# Side chains at a nanobody interface with a DUF2249 protein

The starting design is a 118-residue nanobody (VHH) modelled against a bacterial DUF2249 domain-containing protein.

Target sequence: MNQQTFRANIDVRSIRPQERHPLIFRTFYELEPGEALLLTNDHDPKPLYYQFQQEQGENFNWQYLEEGPEIWQVQISKLG

Starting nanobody: QVQLQESGGGLVQAGGSLRLSCAGSGRTSERYADAWFRQAPGKEREFVSSILSRSGSRVYRDSVKGRFTIARDNAANAVYLQMNSLKPEDTAVYYCAAFLKSSSKFYWGQGTQVTVSS

Here is the predicted structure of the unmutated complex.
Amino acid sequence: MNQQTFRANIDVRSIRPQERHPLIFRTFYELEPGEALLLTNDHDPKPLYYQFQQEQGENFNWQYLEEGPEIWQVQISKLG
Amino acid sequence: QVQLQESGGGLVQAGGSLRLSCAGSGRTSERYADAWFRQAPGKEREFVSSILSRSGSRVYRDSVKGRFTIARDNAANAVYLQMNSLKPEDTAVYYCAAFLKSSSKFYWGQGTQVTVSS
Repeated sequence: MNQQTFRANIDVRSIRPQERHPLIFRTFYELEPGEALLLTNDHDPKPLYYQFQQEQGENFNWQYLEEGPEIWQVQISKLG
Repeated sequence: QVQLQESGGGLVQAGGSLRLSCAGSGRTSERYADAWFRQAPGKEREFVSSILSRSGSRVYRDSVKGRFTIARDNAANAVYLQMNSLKPEDTAVYYCAAFLKSSSKFYWGQGTQVTVSS
């Protein structure tokens, strides 16, 4: 039972910049607590991390799975 | 690593109460959240309640709001679920879970059966 599965996989490299954050947050809102989404990007998505801190407070966890230089992947988990 | 052990399950009549306990090993400072999930036969596991480590904020599945209360006792390294006004649809195996900072995932207990008879 100690297995992480991704409910959603969002690769933003094919998504228009202005649509990226709204899609990611809508997807996160739709997760059940205990679920996670996988984010794939071509650079460190640090601005998104700060927005998650600001908007979600303690309700999320951010874990880098791949740290570039060409491919960045982050597990974003919903805690509550 | 954390090991979690649930207790307090059993058979109860509709309208009754049970208090589930979750005893854990490991330090509470390693946890971001503690939670209860449940799974009925043939159904997917579903979230019941969580309590967040920093704020102590509590989140509940809508169908249990007002009936269930989650609590954490940091000194005892324990988490509780007080279940009141139980209904047959609450019948399930209940799992406690803890989200650890170090591994960025939930760890799960073995489960305790709750059966609510009409």

Numbering runs sequentially along each chain, without an antibody scheme. All structures and effects on binding are computed, and none has been tested experimentally.

The nanobody gathers around target L79, near the C-terminus, which meets Y32 of CDR1, L52 of CDR2 and F99 of CDR3. CDR2 also makes polar contacts with target E58, while CDR3 crosses the strand residues N61, Q63, Q75 and S77. Framework F37 and F47 lie against target P33. Each trial alters the nanobody and is compared with the baseline, the best design so far.

## Trial 1: K105Y/F106L

Predicted affinity falls with K105Y/F106L in CDR3. In the baseline, K105 only grazes target N2 and Q4, and F106 rests against target G34. Glycine's exposed backbone suits a flat ring, so leucine may fit less well. However, the variant cannot be placed reliably, and the two effects cannot be separated.

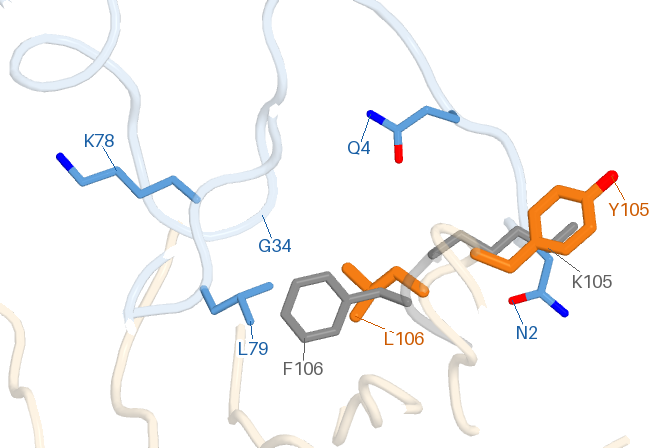
K105Y/F106L overlaid on the baseline pose near target N2, Q4 and G34, with old side chains gray, new ones orange and target residues blue. Here and below, any dashes link polar atoms that lie close in one sampled model; the description keeps to bonds found in a majority of the models.

## Trial 2: L52P

L52P, in CDR2, is computed to be unfavorable. The leucine lies against target E58 and L79, whereas the proline variant has no dependable binding pose. Proline probably gives up hydrophobic reach and may also distort the loop.

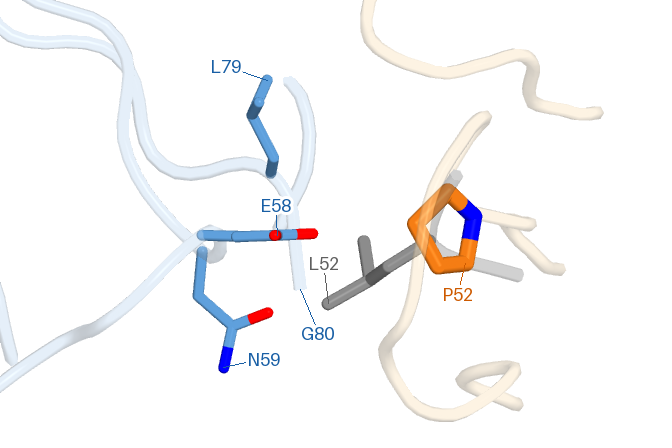
L52P beside target E58, N59, L79 and G80.

## Trial 3: A33H/S104A

The modelled interaction gets weaker with A33H/S104A. In CDR1, A33 just brushes target L79. In CDR3, S104 hydrogen-bonds to target N61 and Q63, and through a backbone bond to Q75. Alanine lacks the hydroxyl and histidine may crowd L79, but the variant's placement is too uncertain to confirm either cause.

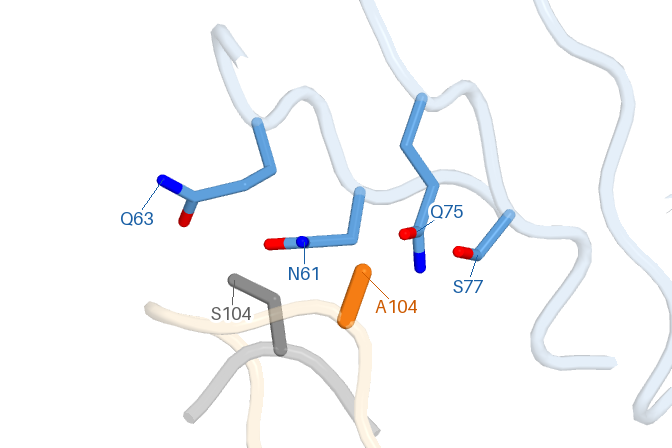
S104A overlaid on the baseline pose, with target N61, Q63, Q75 and S77.

## Trial 4: R54S

R54S is predicted to be damaging. This CDR2 arginine lies along target E58, forming a salt bridge and a backbone hydrogen bond with it. Serine is short and uncharged, so it cannot make the ion pair, a plausible reason why no convincing pose emerges.

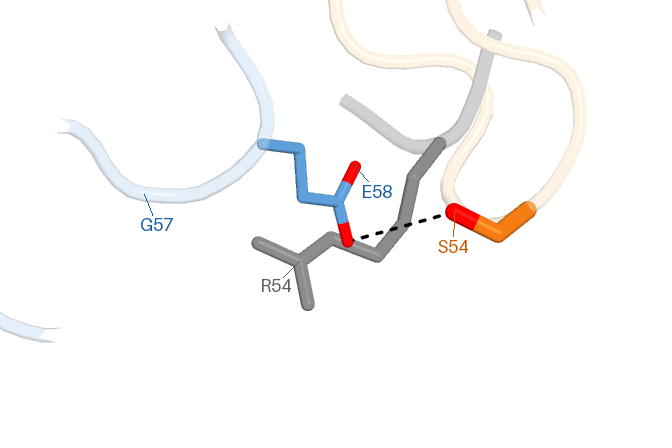
R54S next to target G57 and E58.

## Trial 5: F99Y

With F99Y, predicted affinity falls. The CDR3 phenylalanine nestles against target N61, S77 and L79. Tyrosine adds only a hydroxyl, yet the model no longer settles on a pose. The site may lack room or a bonding partner for that group.

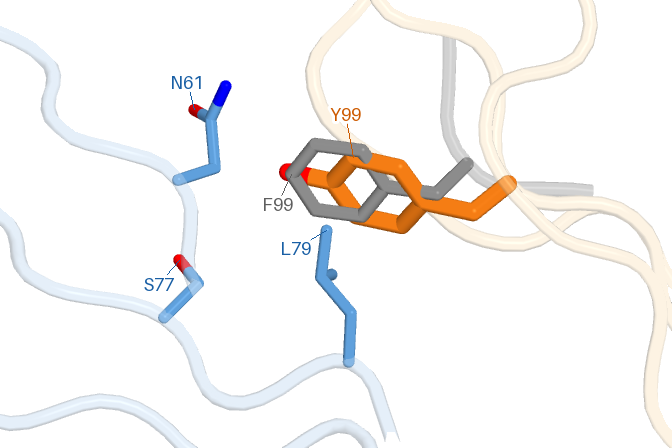
F99Y among target N61, S77 and L79.

## Trial 6: F99T

F99T also weakens the modelled interaction, and the binding arrangement becomes uncertain. Small, branched threonine probably cannot span target N61, S77 and L79 as the ring does.

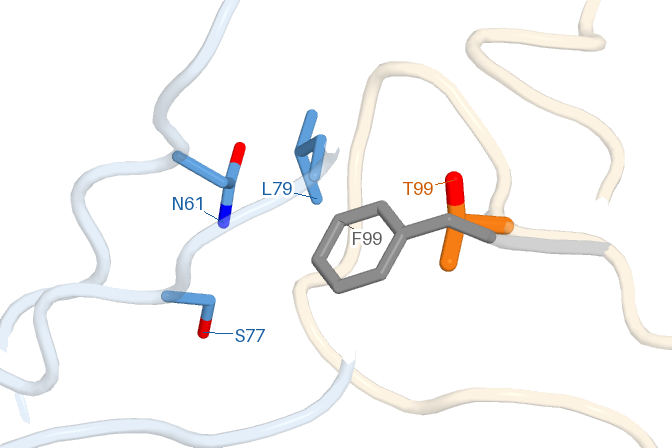
F99T overlaid on the baseline pose, with target N61, S77 and L79.

## Trial 7: S104T/F106T

The CDR3 pair S104T/F106T is computed to be unfavorable. Threonine keeps a hydroxyl at 104 but adds a methyl where serine bonds to target N61 and Q63. At 106, it removes the ring covering target G34. Either change could be responsible, and the new contacts remain unresolved.

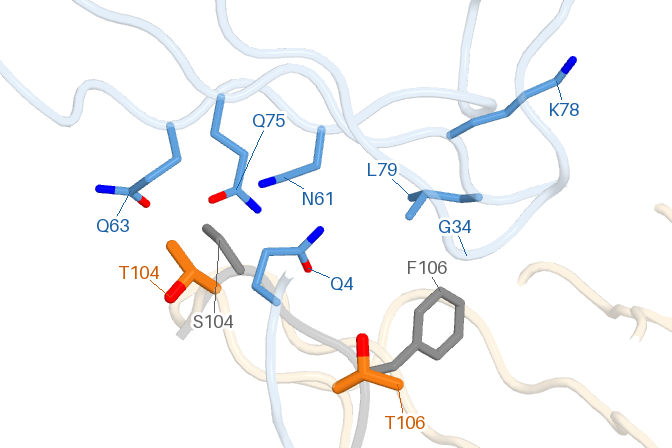
S104T/F106T overlaid on the baseline pose, near target G34, N61, Q63 and Q75.

## Trial 8: K105P

Predicted affinity drops with K105P, and the pose becomes unreliable. The lysine's faint contact with target N2 and Q4 hardly explains this. Proline may instead constrain the CDR3 backbone between the contacting residues S104 and F106.

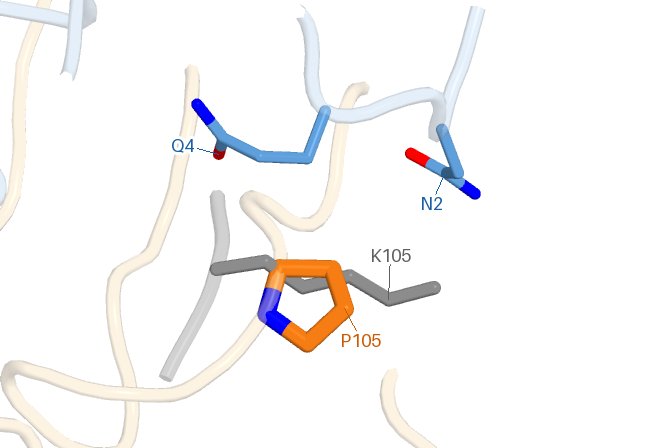
K105P overlaid on the baseline pose, beside target N2 and Q4.

## Trial 9: R54T

R54T, in CDR2, makes the modelled interaction weaker and leaves no trustworthy pose. Like serine, threonine cannot form a salt bridge with target E58. Both results suggest that arginine's charge or length helps the starting design.

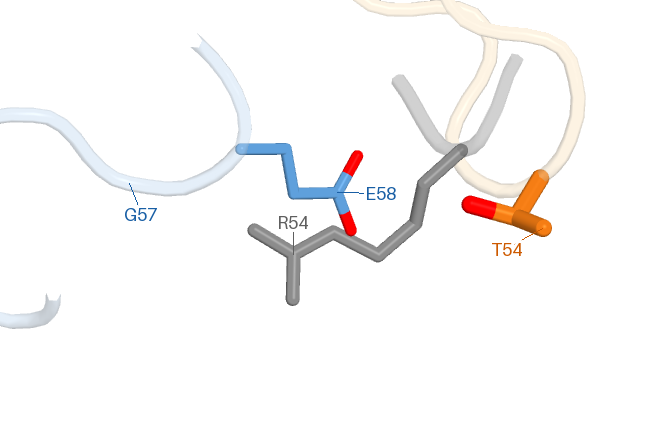
R54T next to target G57 and E58.

## Trial 10: Y32H/S50Y

Y32H/S50Y is predicted to be damaging. In CDR1, Y32 leans on target N61 and L79, while S50 of CDR2 skims target L79 and G80. Histidine offers less nonpolar surface, and tyrosine at 50 may be too bulky. With the variant's position unclear, neither can be singled out.

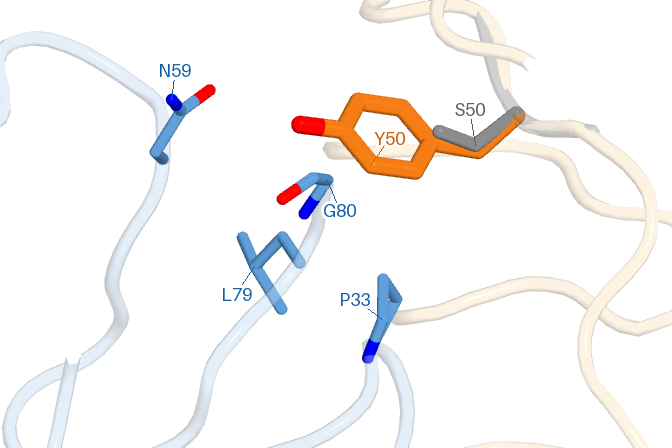
S50Y overlaid on the baseline pose, with target P33, N59, L79 and G80.

## Trial 11: L52F

Predicted affinity rises with L52F. The CDR2 ring keeps leucine's contacts with target E58 and L79 and extends to G80, suggesting that a broader hydrophobic face suits this patch.

Elsewhere, binder Y32 gains contact with target E58, including a hydrogen bond to its backbone. Binder S55 loses its backbone bond to E58, F99 its contact with S77, and S104 its bond to Q63, while framework E44 approaches the like-charged target E35. Despite these costs, L52F joins the baseline.

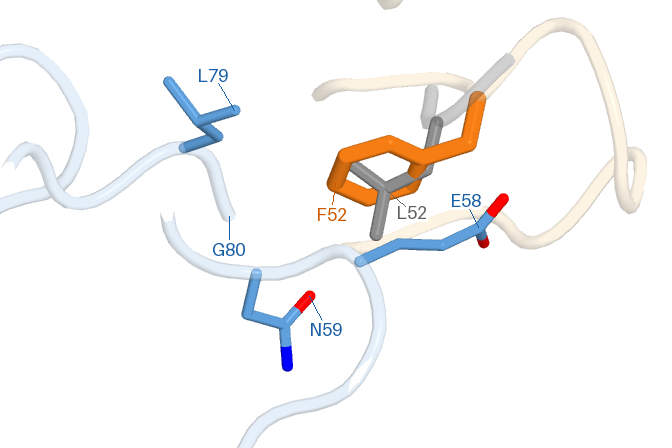
L52F beside target E58, N59, L79 and G80.

## Trial 12: F99N/F106S

The modelled interaction gets much weaker with F99N/F106S in CDR3. In the current baseline, both rings touch target L79, and F99 also meets target N61. Small polar replacements probably leave the leucine poorly covered. No credible pose remains, and the share of each substitution is unknown.

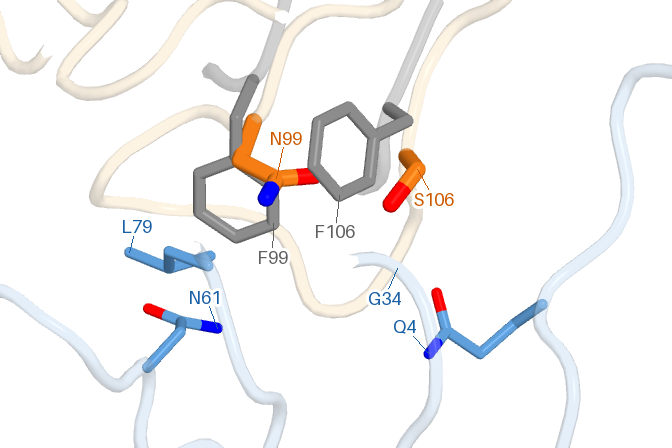
F99N/F106S with target Q4, G34, N61 and L79.

## Trial 13: F106W

F106W, in CDR3, is computed to be favorable. Where phenylalanine touches target L79, tryptophan reaches both L79 and G34, so its larger ring system plausibly fills the space better. Binder S104 gains a backbone hydrogen bond to target Q75, although salt bridges from binder E44 to target R7 and from binder R61 to target E32 are lost. F106W is carried forward alongside L52F.

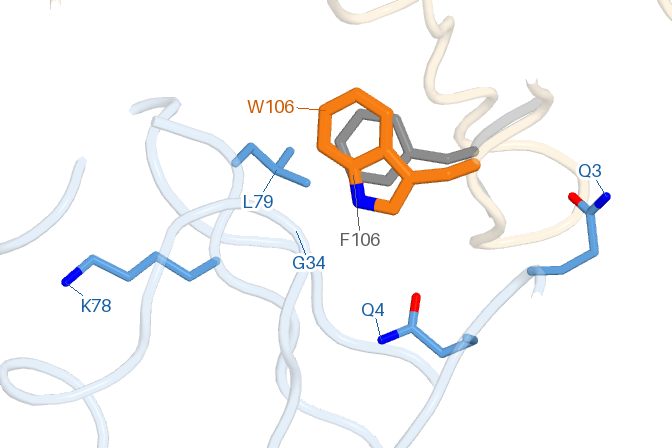
F106W near target Q4, G34, K78 and L79.

## Trial 14: Y32K/K105L

Y32K/K105L is predicted to be advantageous. In CDR1, Y32 lies against target E58 and L79. Lysine keeps the L79 contact and hydrogen-bonds to target N61 and the backbone of F60, a good use of its hydrocarbon chain and polar tip. In CDR3, K105 has no lasting contact, whereas leucine settles against target N2 and Q4.

Binder S50 also gains a hydrogen bond to the backbone of target L79, and F52 reaches target N59. Both substitutions enter the baseline, though neither can be credited alone.

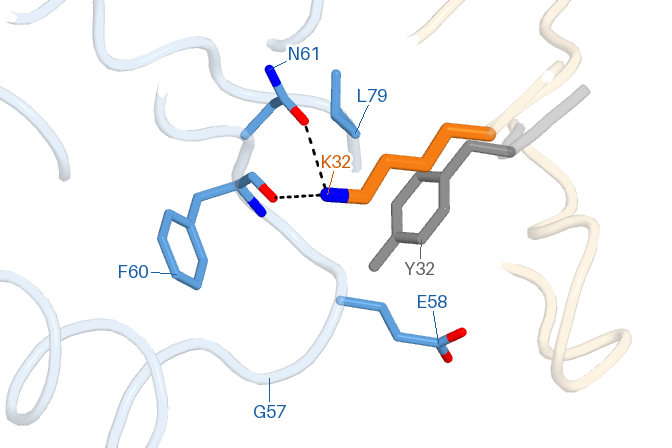
Y32K among target E58, F60, N61 and L79.

## Trial 15: F99L

Predicted affinity falls sharply with F99L, and the model cannot place the nanobody with any certainty. Leucine is hydrophobic but lacks the flat face that this CDR3 phenylalanine presents to target N61, S77 and L79. Taken with the other replacements at 99, this suggests that shape matters as well as nonpolar character.

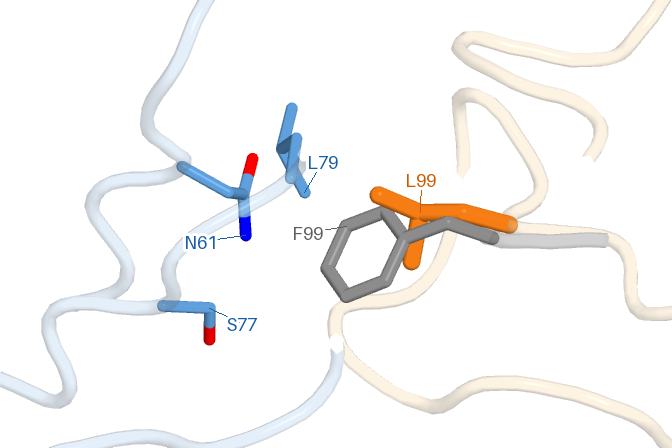
F99L among target N61, S77 and L79.

## Trial 16: F52Y/S104Q

F52Y/S104Q is computed to be unfavorable. In CDR2, tyrosine keeps the contacts with target E58, N59 and L79, adds G80 and hydrogen-bonds to N59. In CDR3, glutamine still bonds to target N61 and touches Q63, but loses serine's hydrogen bond to Q63 and the backbone bond to Q75.

Framework F47 gains contact with target G80, while binder F99 loses S77 and L105 loses Q4. The longer side chain at 104 may unsettle CDR3, but the paired change leaves this unproven. The baseline stands.

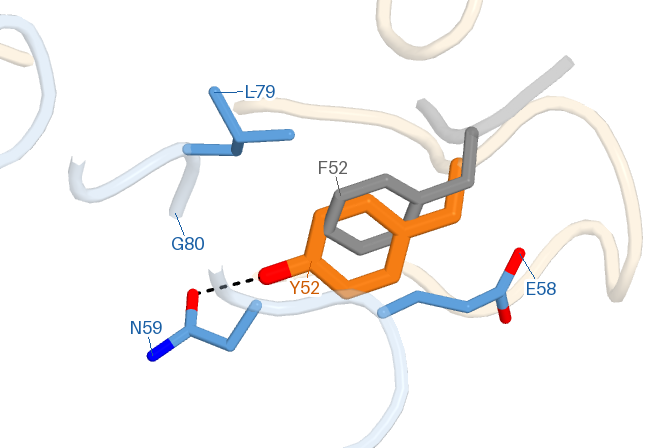
F52Y beside target E58, N59, L79 and G80.

## What the predictions favor

The best design comes from trial 14 and carries Y32K/L52F/K105L/F106W. Its predicted affinity is far higher than the starting design's, and its interface is modelled with confidence.

Final nanobody: QVQLQESGGGLVQAGGSLRLSCAGSGRTSERKADAWFRQAPGKEREFVSSIFSRSGSRVYRDSVKGRFTIARDNAANAVYLQMNSLKPEDTAVYYCAAFLKSSSLWYWGQGTQVTVSS

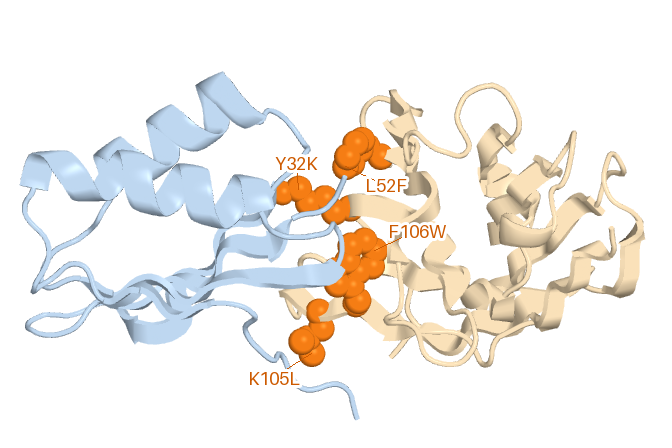
The whole final complex, with the target pale blue, the binder pale orange and side chains that differ from the start as orange spheres.

The predictions favor an aromatic surround for target L79: phenylalanine at binder positions 52 and 99, and tryptophan at 106, which also covers target G34. Framework F37 and F47 cover neighboring target P33, though they are never varied.

Polar contacts border this patch. Binder K32 bonds to target F60 and N61, S50 to the L79 backbone, and S55 to E58, while compact S104 bonds to N61, Q63 and Q75. Binder L105 and Y107 meet the target's N-terminus. The evidence for K32, S104 and L105 comes only from paired substitutions.

The models argue against proline at 52 or 105, and against short polar residues at 54, although R54 is not among the final design's contacts. Smaller residues at 106 also fare poorly, albeit always in pairs. Above all, the predictions favor keeping F99, where every replacement tried weakens the modelled interaction.